# Mutating a minibinder against an FAD-binding domain-containing protein

Our target is an FAD-binding domain-containing protein from Actinomycetes.

Target sequence: MITGLDVRYPAGDHPLAGRRVPDATLKTAHGATRVHELLHAARPVLLNLSGNTEVTAAGWTDRVDVVEARSEHDYWPVPVVGEVDAPAALLIRPDGHVAWVADADVPPDVPALRTALSTWFGPAKTVTP

Starting binder: MKKVLLAIFNLLESNVKKFLSGKDRAFILKFIDKKKSRILNDPHLKVKLFFRNASRGIRYAVLKIREAPTISEKDREAFMREIERLWNILQ

This is the structural model for those sequences.
């Protein structure tokens, strides 16, 4: 009878979560690029596509590349799933898998972002001098 | 089926305006305005795909409305009954 509306709001139900990131076209302050280009350095990437300042890697900037960009297209093609709305943000592992995603239509789960950062890349750097 | 989509967002909008305040209200109203604009202005809207892509935002809005401290049990029950009815039509 009741469907879909009585569930908790699980962090992992986004279609991009746990998948290899699509090679979407992006616009940055330095020109156009693709998601795949951001991964060439084999470093983790926190890709902020909305400008939301709550999306941050403070404590991990020595290990995680923070990239500010906009998606060129409103929809990203995802194999099998089809077109999905461009996300508001992604944490991408060096192997290209999405460790955390913020849907554009829901406030970002910042505690889950911090958990993902510590899980994959170690503890936050301690307060500087 | 566009009519059902609009009915969902109209129902959300009326209840957000009545029961929510602050940042939650502002965020969800922006989401609603964006989605309604797309429904009204896209003659080739793929309704099922649009609904799937909007479903996380709809669920977030529903959660915030049903948790609102200002909503009575009567109003919560009426809201949940109607939003579930509309949601199930689009499944």
């Amino acid at each position: 009878m009741i469907t879909g509306l009585d569930v908790r709001y699980p962090a992992g139900d986004h279609p991009l979560a746990g998948r290899r990131v699509p090679d979407a076209t992006l616009k940055t302050a330095h020109g156009a690029t693709r998601v795949h280009e951001l991964l060439h350095a084999a470093r983790p990437v926190l890709l902020n596509l909305s400008g939301n300042t709550e999306v941050t890697a403070a404590g991990w900037t020595d290990r995680v590349d923070v990239v500010e960009a906009r998606s060129e297209h409103d929809y990203w093609p995802v194999p099998v799933v089809g077109e999905v709305d461009a996300p508001a943000a992604l944490l991408i592992r060096p192997d290209g898998h999405v460790a955390w995603v913020a849907d554009a239509d829901v406030p970002p789960d910042v505690p889950a972002l911090r958990t993902a950062l510590s899980t994959w890349f170690g503890p936050a750097k301690t307060v500087t001098p | 089926m566009k009519k059902v989509l609009l009915a969902i967002f109209n129902l959300l909008e009326s209840n957000v305006k009545k029961f929510l305040s602050g940042k939650d209200r502002a965020f969800i109203l922006k989401f609603i305005d964006k989605k309604k604009s797309r429904i009204l202005n896209d003659p080739h809207l793929k309704v099922k795909l649009f609904f799937r892509n909007a479903s996380r935002g709809i669920r977030y809005a529903v959660l915030k409305i049903r948790e609102a401290p200002t909503i009575s049990e009567k109003d919560r029950e009426a809201f949940m009954r109607e939003i579930e009815r509309l949601w199930n039509i689009l499944q």

Every structure and effect we discuss comes from computation, not from experiment.

## R56L, E84R and Q91A

The sequence containing R56L, E84R and Q91A is predicted to bind more loosely than our reference, the starting binder. In helix 3, R56 forms a salt bridge with target D103. Leucine still reaches that aspartate, along with target Y9 and V106, but cannot pair with its charge. In helix 4, R84 trades contact with target L5 for a salt bridge to D6, while position 91 stays off the interface. Perhaps the new charge pair cannot repay the old one.

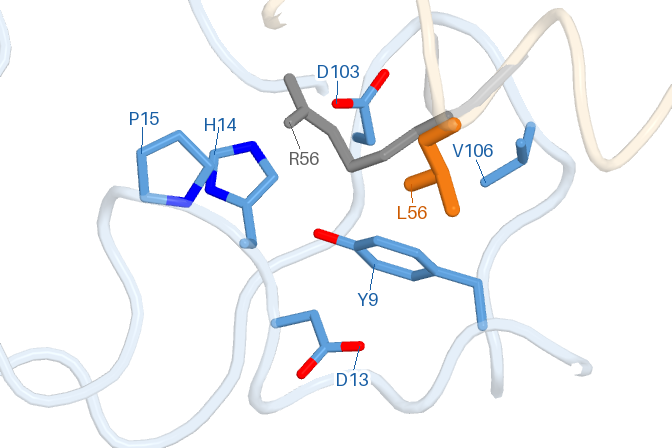
R56L near target H14, D103 and V106, with the old side chain gray, the new one orange and target residues blue. Each close-up shows one of several predicted models, with close polar atoms joined by dashes; the text counts only contacts that most of the models share.

## F27N, N53P and Y60M

Together, F27N, N53P and Y60M greatly weaken predicted binding. No reliable complex emerges, so we can only reason from the reference. There, binder F27 in helix 2 and Y60 in helix 3 both cover target V106 and P107. This design removes both rings from that hydrophobic patch, and its proline could also distort helix 3.

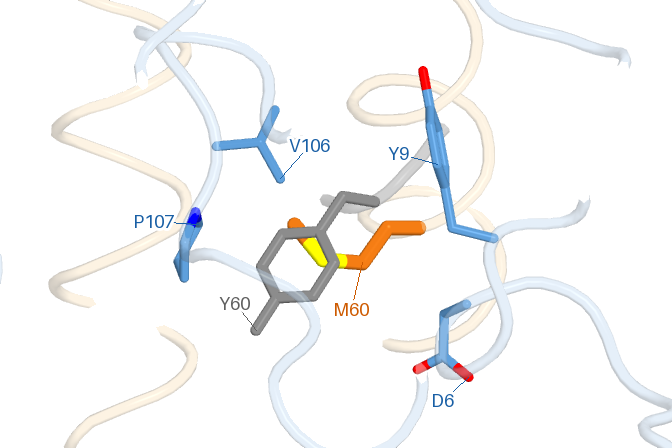
Y60M with target Y9, V106 and P107.

## L49M and A54K

Variant L49M/A54K behaves in the model about like the reference. In helix 3, the flexible M49 settles against target Y75 and E83, and K54 forms a salt bridge with target D85. However, binder K35 loses its own bridge to D85, and K34 loses its bridge to target D105. Gains and losses may cancel, and we keep the starting binder.

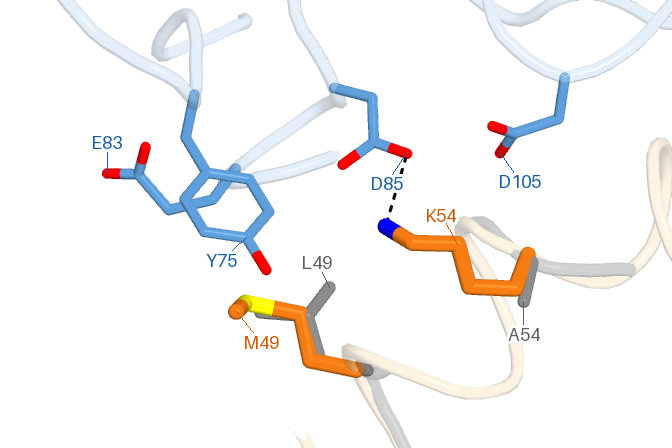
L49M and A54K with target Y75, E83, D85 and D105.

## F27G, R56K and R59S

The complex bearing F27G, R56K and R59S is likely far looser than the reference, and its geometry is uncertain. Glycine strips away the ring that covers target D105, V106 and P107. Serine cannot reproduce the salt bridge from binder R59 to target D13. Lysine keeps the charge at position 56, but in this company we cannot tell whether it can replace arginine.

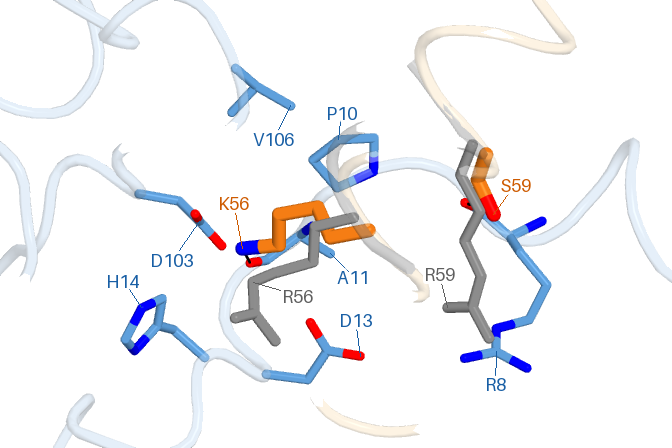
R56K and R59S near target D13, H14 and D103.

## R38A, R59H and R66W

Probably, R38A, R59H and R66W leave the binder holding the target less tightly. Alanine in helix 2 gives up a hydrogen bond to target Y75. H59 exchanges the bridge to target D13 for contact with L5, and W66 exchanges a hydrogen bond to the target's L5 backbone for contact with M1 and T3. The new packing seems a poor substitute for the arginines' polar interactions.

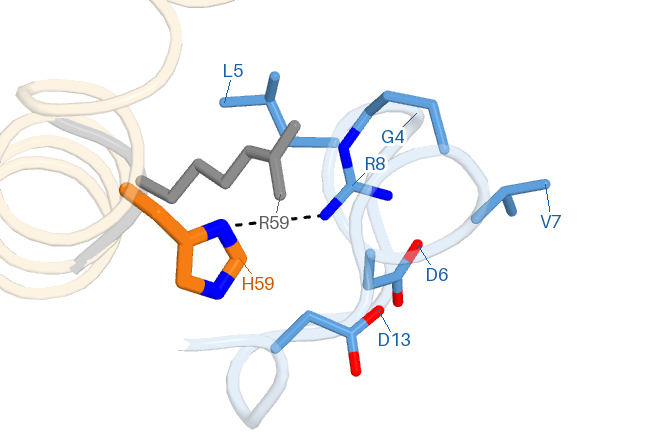
R59H with target L5, D6 and D13.

## F31W, N53D and R59Y

The sequence containing F31W, N53D and R59Y is expected to bind much more loosely, and the model cannot place it with confidence. In the reference, binder N53 lies near target E83, D85 and D105, so an aspartate there could be repelled. Tryptophan may also crowd D105, and tyrosine cannot form the salt bridge to target D13.

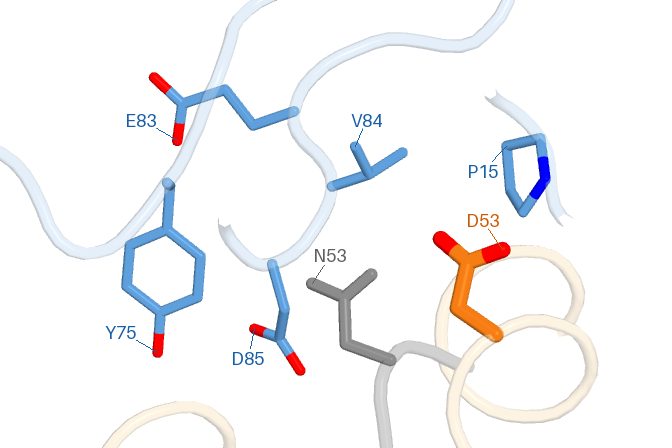
N53D near target E83, V84 and D85.

## R52Q, G57A and Y60M

The combination of R52Q, G57A and Y60M sharply weakens computed binding. All three sit in helix 3. Q52 loses the hydrogen bond to the backbone of target V81, while A57 gains contact with target D105. M60 touches target Y9 and V106 but lets go of P107. Aromatic rings stack well against proline, so that loss may matter, though it is not tested alone.

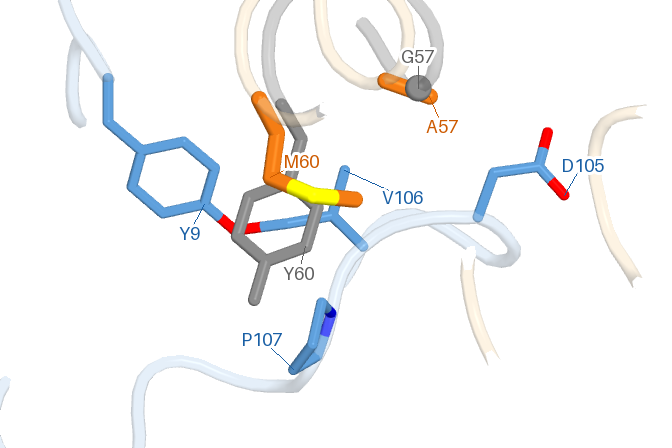
Y60M and G57A with target Y9, D105, V106 and P107.

## N53W, A54K and R66Y

Variant N53W/A54K/R66Y behaves computationally as a severely compromised binder, with no dependable docking arrangement. Tyrosine replaces the arginine that bonds to the target's L5 backbone. We have already seen A54K accommodated, so suspicion falls on the other mutations, including a tryptophan that may be too large beside target residues E83 to D85.

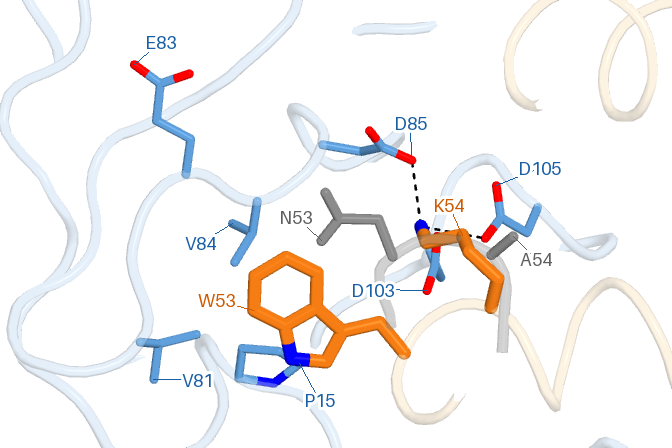
N53W and A54K near target E83, V84, D85 and D105.

## D33Y and L49M

The complex bearing D33Y and L49M is likely tighter than the reference. Methionine rests against target E83, which leucine only grazes. Position 33, in helix 2, makes no lasting contact either way, and binder E84 loses touch with target L5. The contacts explain little here, although removing a negative charge might help against an acidic surface. This design becomes our reference.

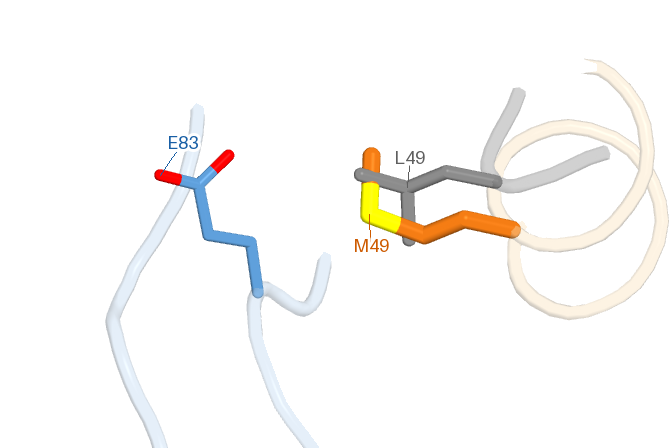
L49M beside target E83.

## F31N, K35H and G57F

Probably, F31N, K35H and G57F leave the binder holding on about as tightly. All three positions face target D105. N31 keeps contact with a smaller, polar side chain, and F57 adds surface where glycine offers almost none. H35 hydrogen-bonds to D105, but the lysine's salt bridges to it and to target D85 are gone, as is the bridge from binder K34. Better packing may offset poorer charge pairing, and the reference stands.

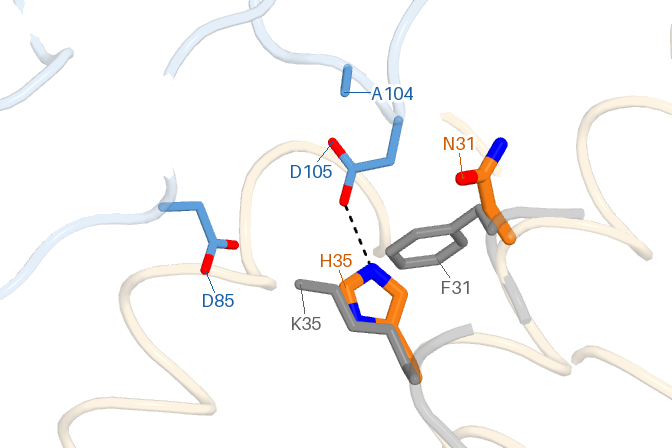
K35H and F31N with target D85, A104 and D105.

## F31N, A54K and G57F

The sequence containing F31N, A54K and G57F is predicted to bind more tightly. Binder N31 and F57 again meet target D105. This time K35 remains, lying against D105 and keeping that salt bridge, while K54 takes over the pairing with target D85. Binder K34 again loses its bridge. The contrast with the previous design suggests that giving each aspartate its own lysine helps. We carry all three mutations into the new reference.

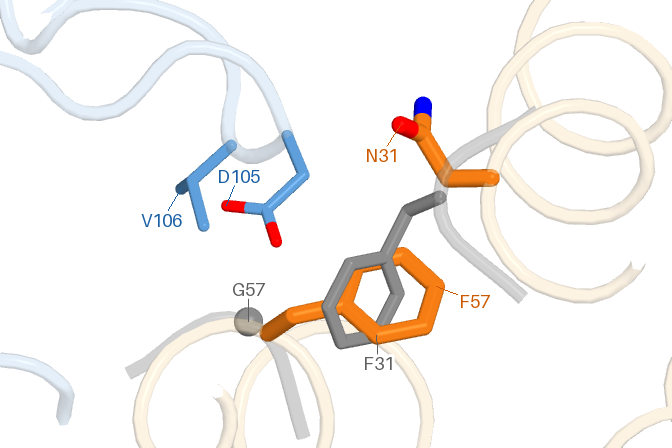
G57F and F31N with target D105 and V106.

## N31D and R56G

N31D with R56G greatly weakens predicted binding. D31 still touches target D105, but now sets one negative charge against another. G56 gives up both the salt bridge to target D103 and the contact with H14, and glycine tends to destabilize helices. Either mutation could account for the drop.

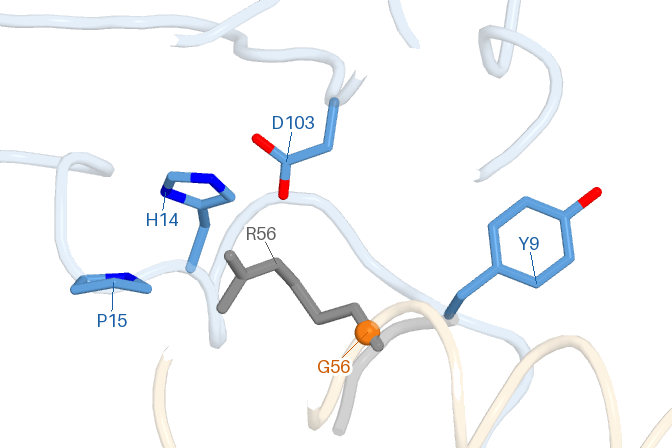
R56G with target Y9, H14, P15 and D103.

## M49L and F57G

Variant M49L/F57G, which restores two starting residues, behaves in the model as a compromised binder. L49 touches target E83 in place of Y75, which methionine reaches in the current reference. G57 largely withdraws from target D105, and binder N31 and K35 lose their packing there too. The result supports M49 and F57 as a pair, without separating their contributions.

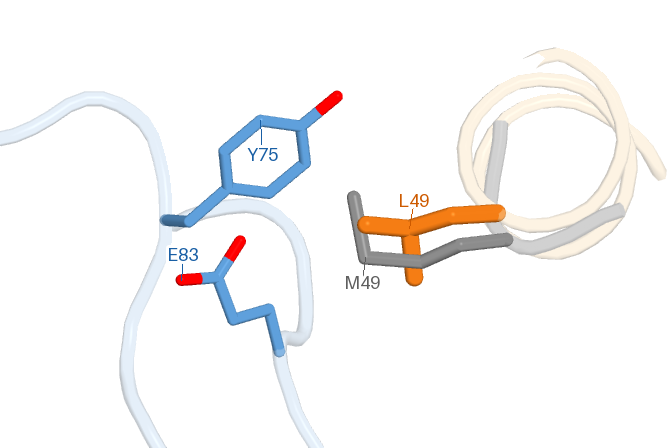
M49L with target Y75 and E83.

## K35H, S37E and K54S

The complex bearing K35H, S37E and K54S is likely looser than the reference. H35 offers target D105 a hydrogen bond in place of a salt bridge, S54 loses the bridge to target D85, and position 37 stays clear of the target. Binder R38 picks up D85, but N53 loses its hydrogen bond to that residue's backbone. Again, the two lysines appear useful.

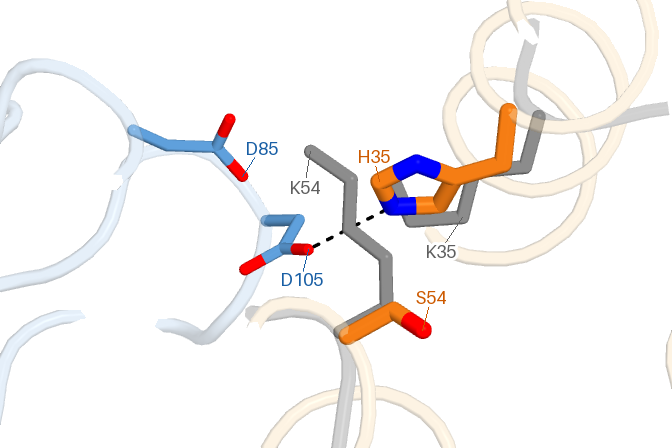
K35H and K54S with target D85 and D105.

## K54M, R59A and E84T

Probably, K54M, R59A and E84T leave the binder gripping far less tightly. T84 removes a negative charge near target D6, meets V7 and hydrogen-bonds to Y9. Position 59 makes only glancing contact before and after. Uncharged M54, however, cannot pair with target D85, and binder N53 also lets go of that residue. Disruption around D85 plausibly outweighs the new hydrogen bonds.

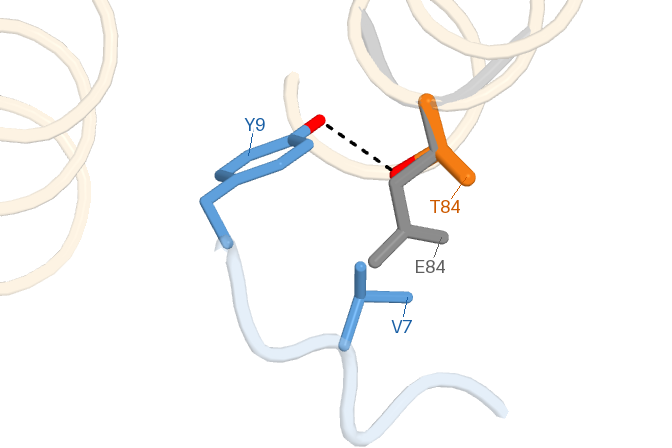
E84T with target V7 and Y9, the old binder overlaid on the new pose.

## N53P, R59K and Y60F

The sequence containing N53P, R59K and Y60F is expected to bind much more loosely. In the reference, binder N53 hydrogen-bonds to the backbone of target E83 and D85. Proline cannot donate such bonds, and the binder moves on the target. K59 makes no lasting contact, while F60 preserves the contacts with target V106 and P107. That makes proline the leading suspect.

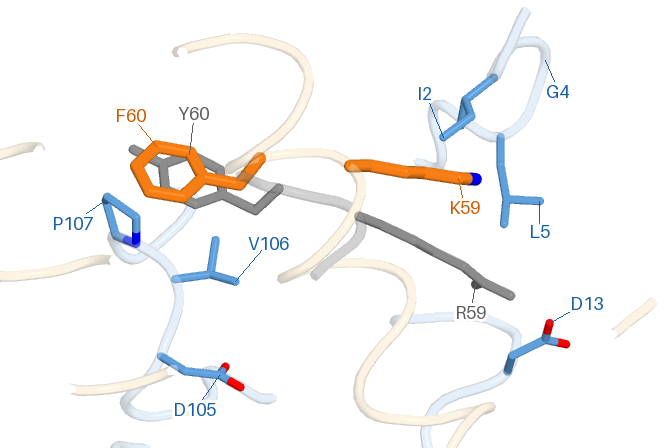
Y60F and R59K with target L5, D13, V106 and P107.

## N53L, Y60W and R66E

N53L, Y60W and R66E together markedly weaken computed binding. L53 touches target P15 and V84, but its side chain cannot hydrogen-bond to the target's strand. W60 still covers target V106 and P107, while E66 loses the arginine's light contact with target L5 and D6. The binder shifts, pulling its F27 from P107 and its I83 from L5. Hydrophobic contact at position 53 may be no replacement for the amide.

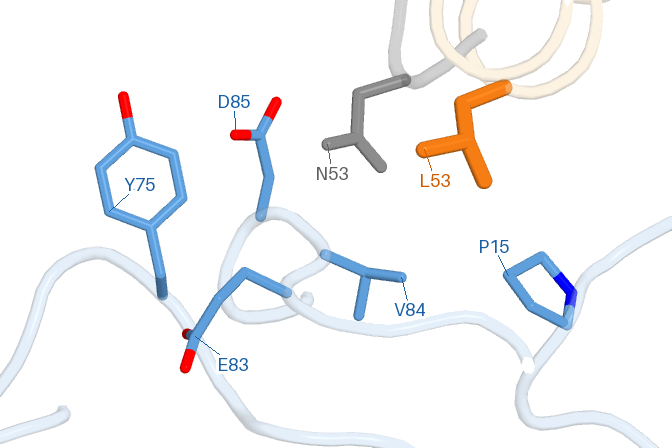
N53L with target P15, E83, V84 and D85.

## What this target wants

The best design carries F31N, D33Y, L49M, A54K and G57F. It is predicted to bind far better than the starting binder, with a confidently modelled interface.

Final sequence: MKKVLLAIFNLLESNVKKFLSGKDRAFILKNIYKKKSRILNDPHLKVKMFFRNKSRFIRYAVLKIREAPTISEKDREAFMREIERLWNILQ

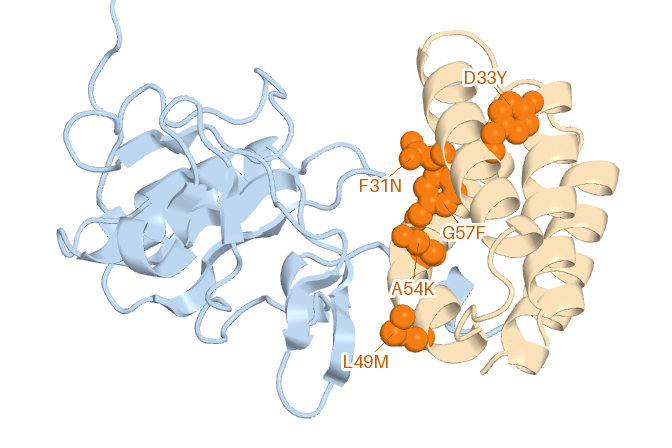
The final complex, with the target pale blue, the binder pale orange and side chains that differ from the start as orange spheres.

Because the mutations come in groups, our lessons about single positions remain inferences. The predictions favor a positive partner for each of three target aspartates: binder K35 for D105, K54 for D85 and R56 for D103. They also favor a snug surround for D105, supplied by binder N31 and F57.

Along the target's E83 to D85 strand, the predictions favor the small hydrogen-bonding amide of binder N53, since every design that replaces it fares far worse. Nearby, binder M49 and R38 meet target Y75. On the hydrophobic patches, the favored design keeps the aromatic F27 and Y60 over target V106 and P107, and its I83 and W87 against target L5.

The predictions disfavor acidic residues at binder positions 31 and 53, proline within helix 3, and the loss of the rings at 27 and 60. Above all, they favor keeping the salt bridges and backbone hydrogen bonds around the target's aspartates over trading them for extra hydrophobic contact.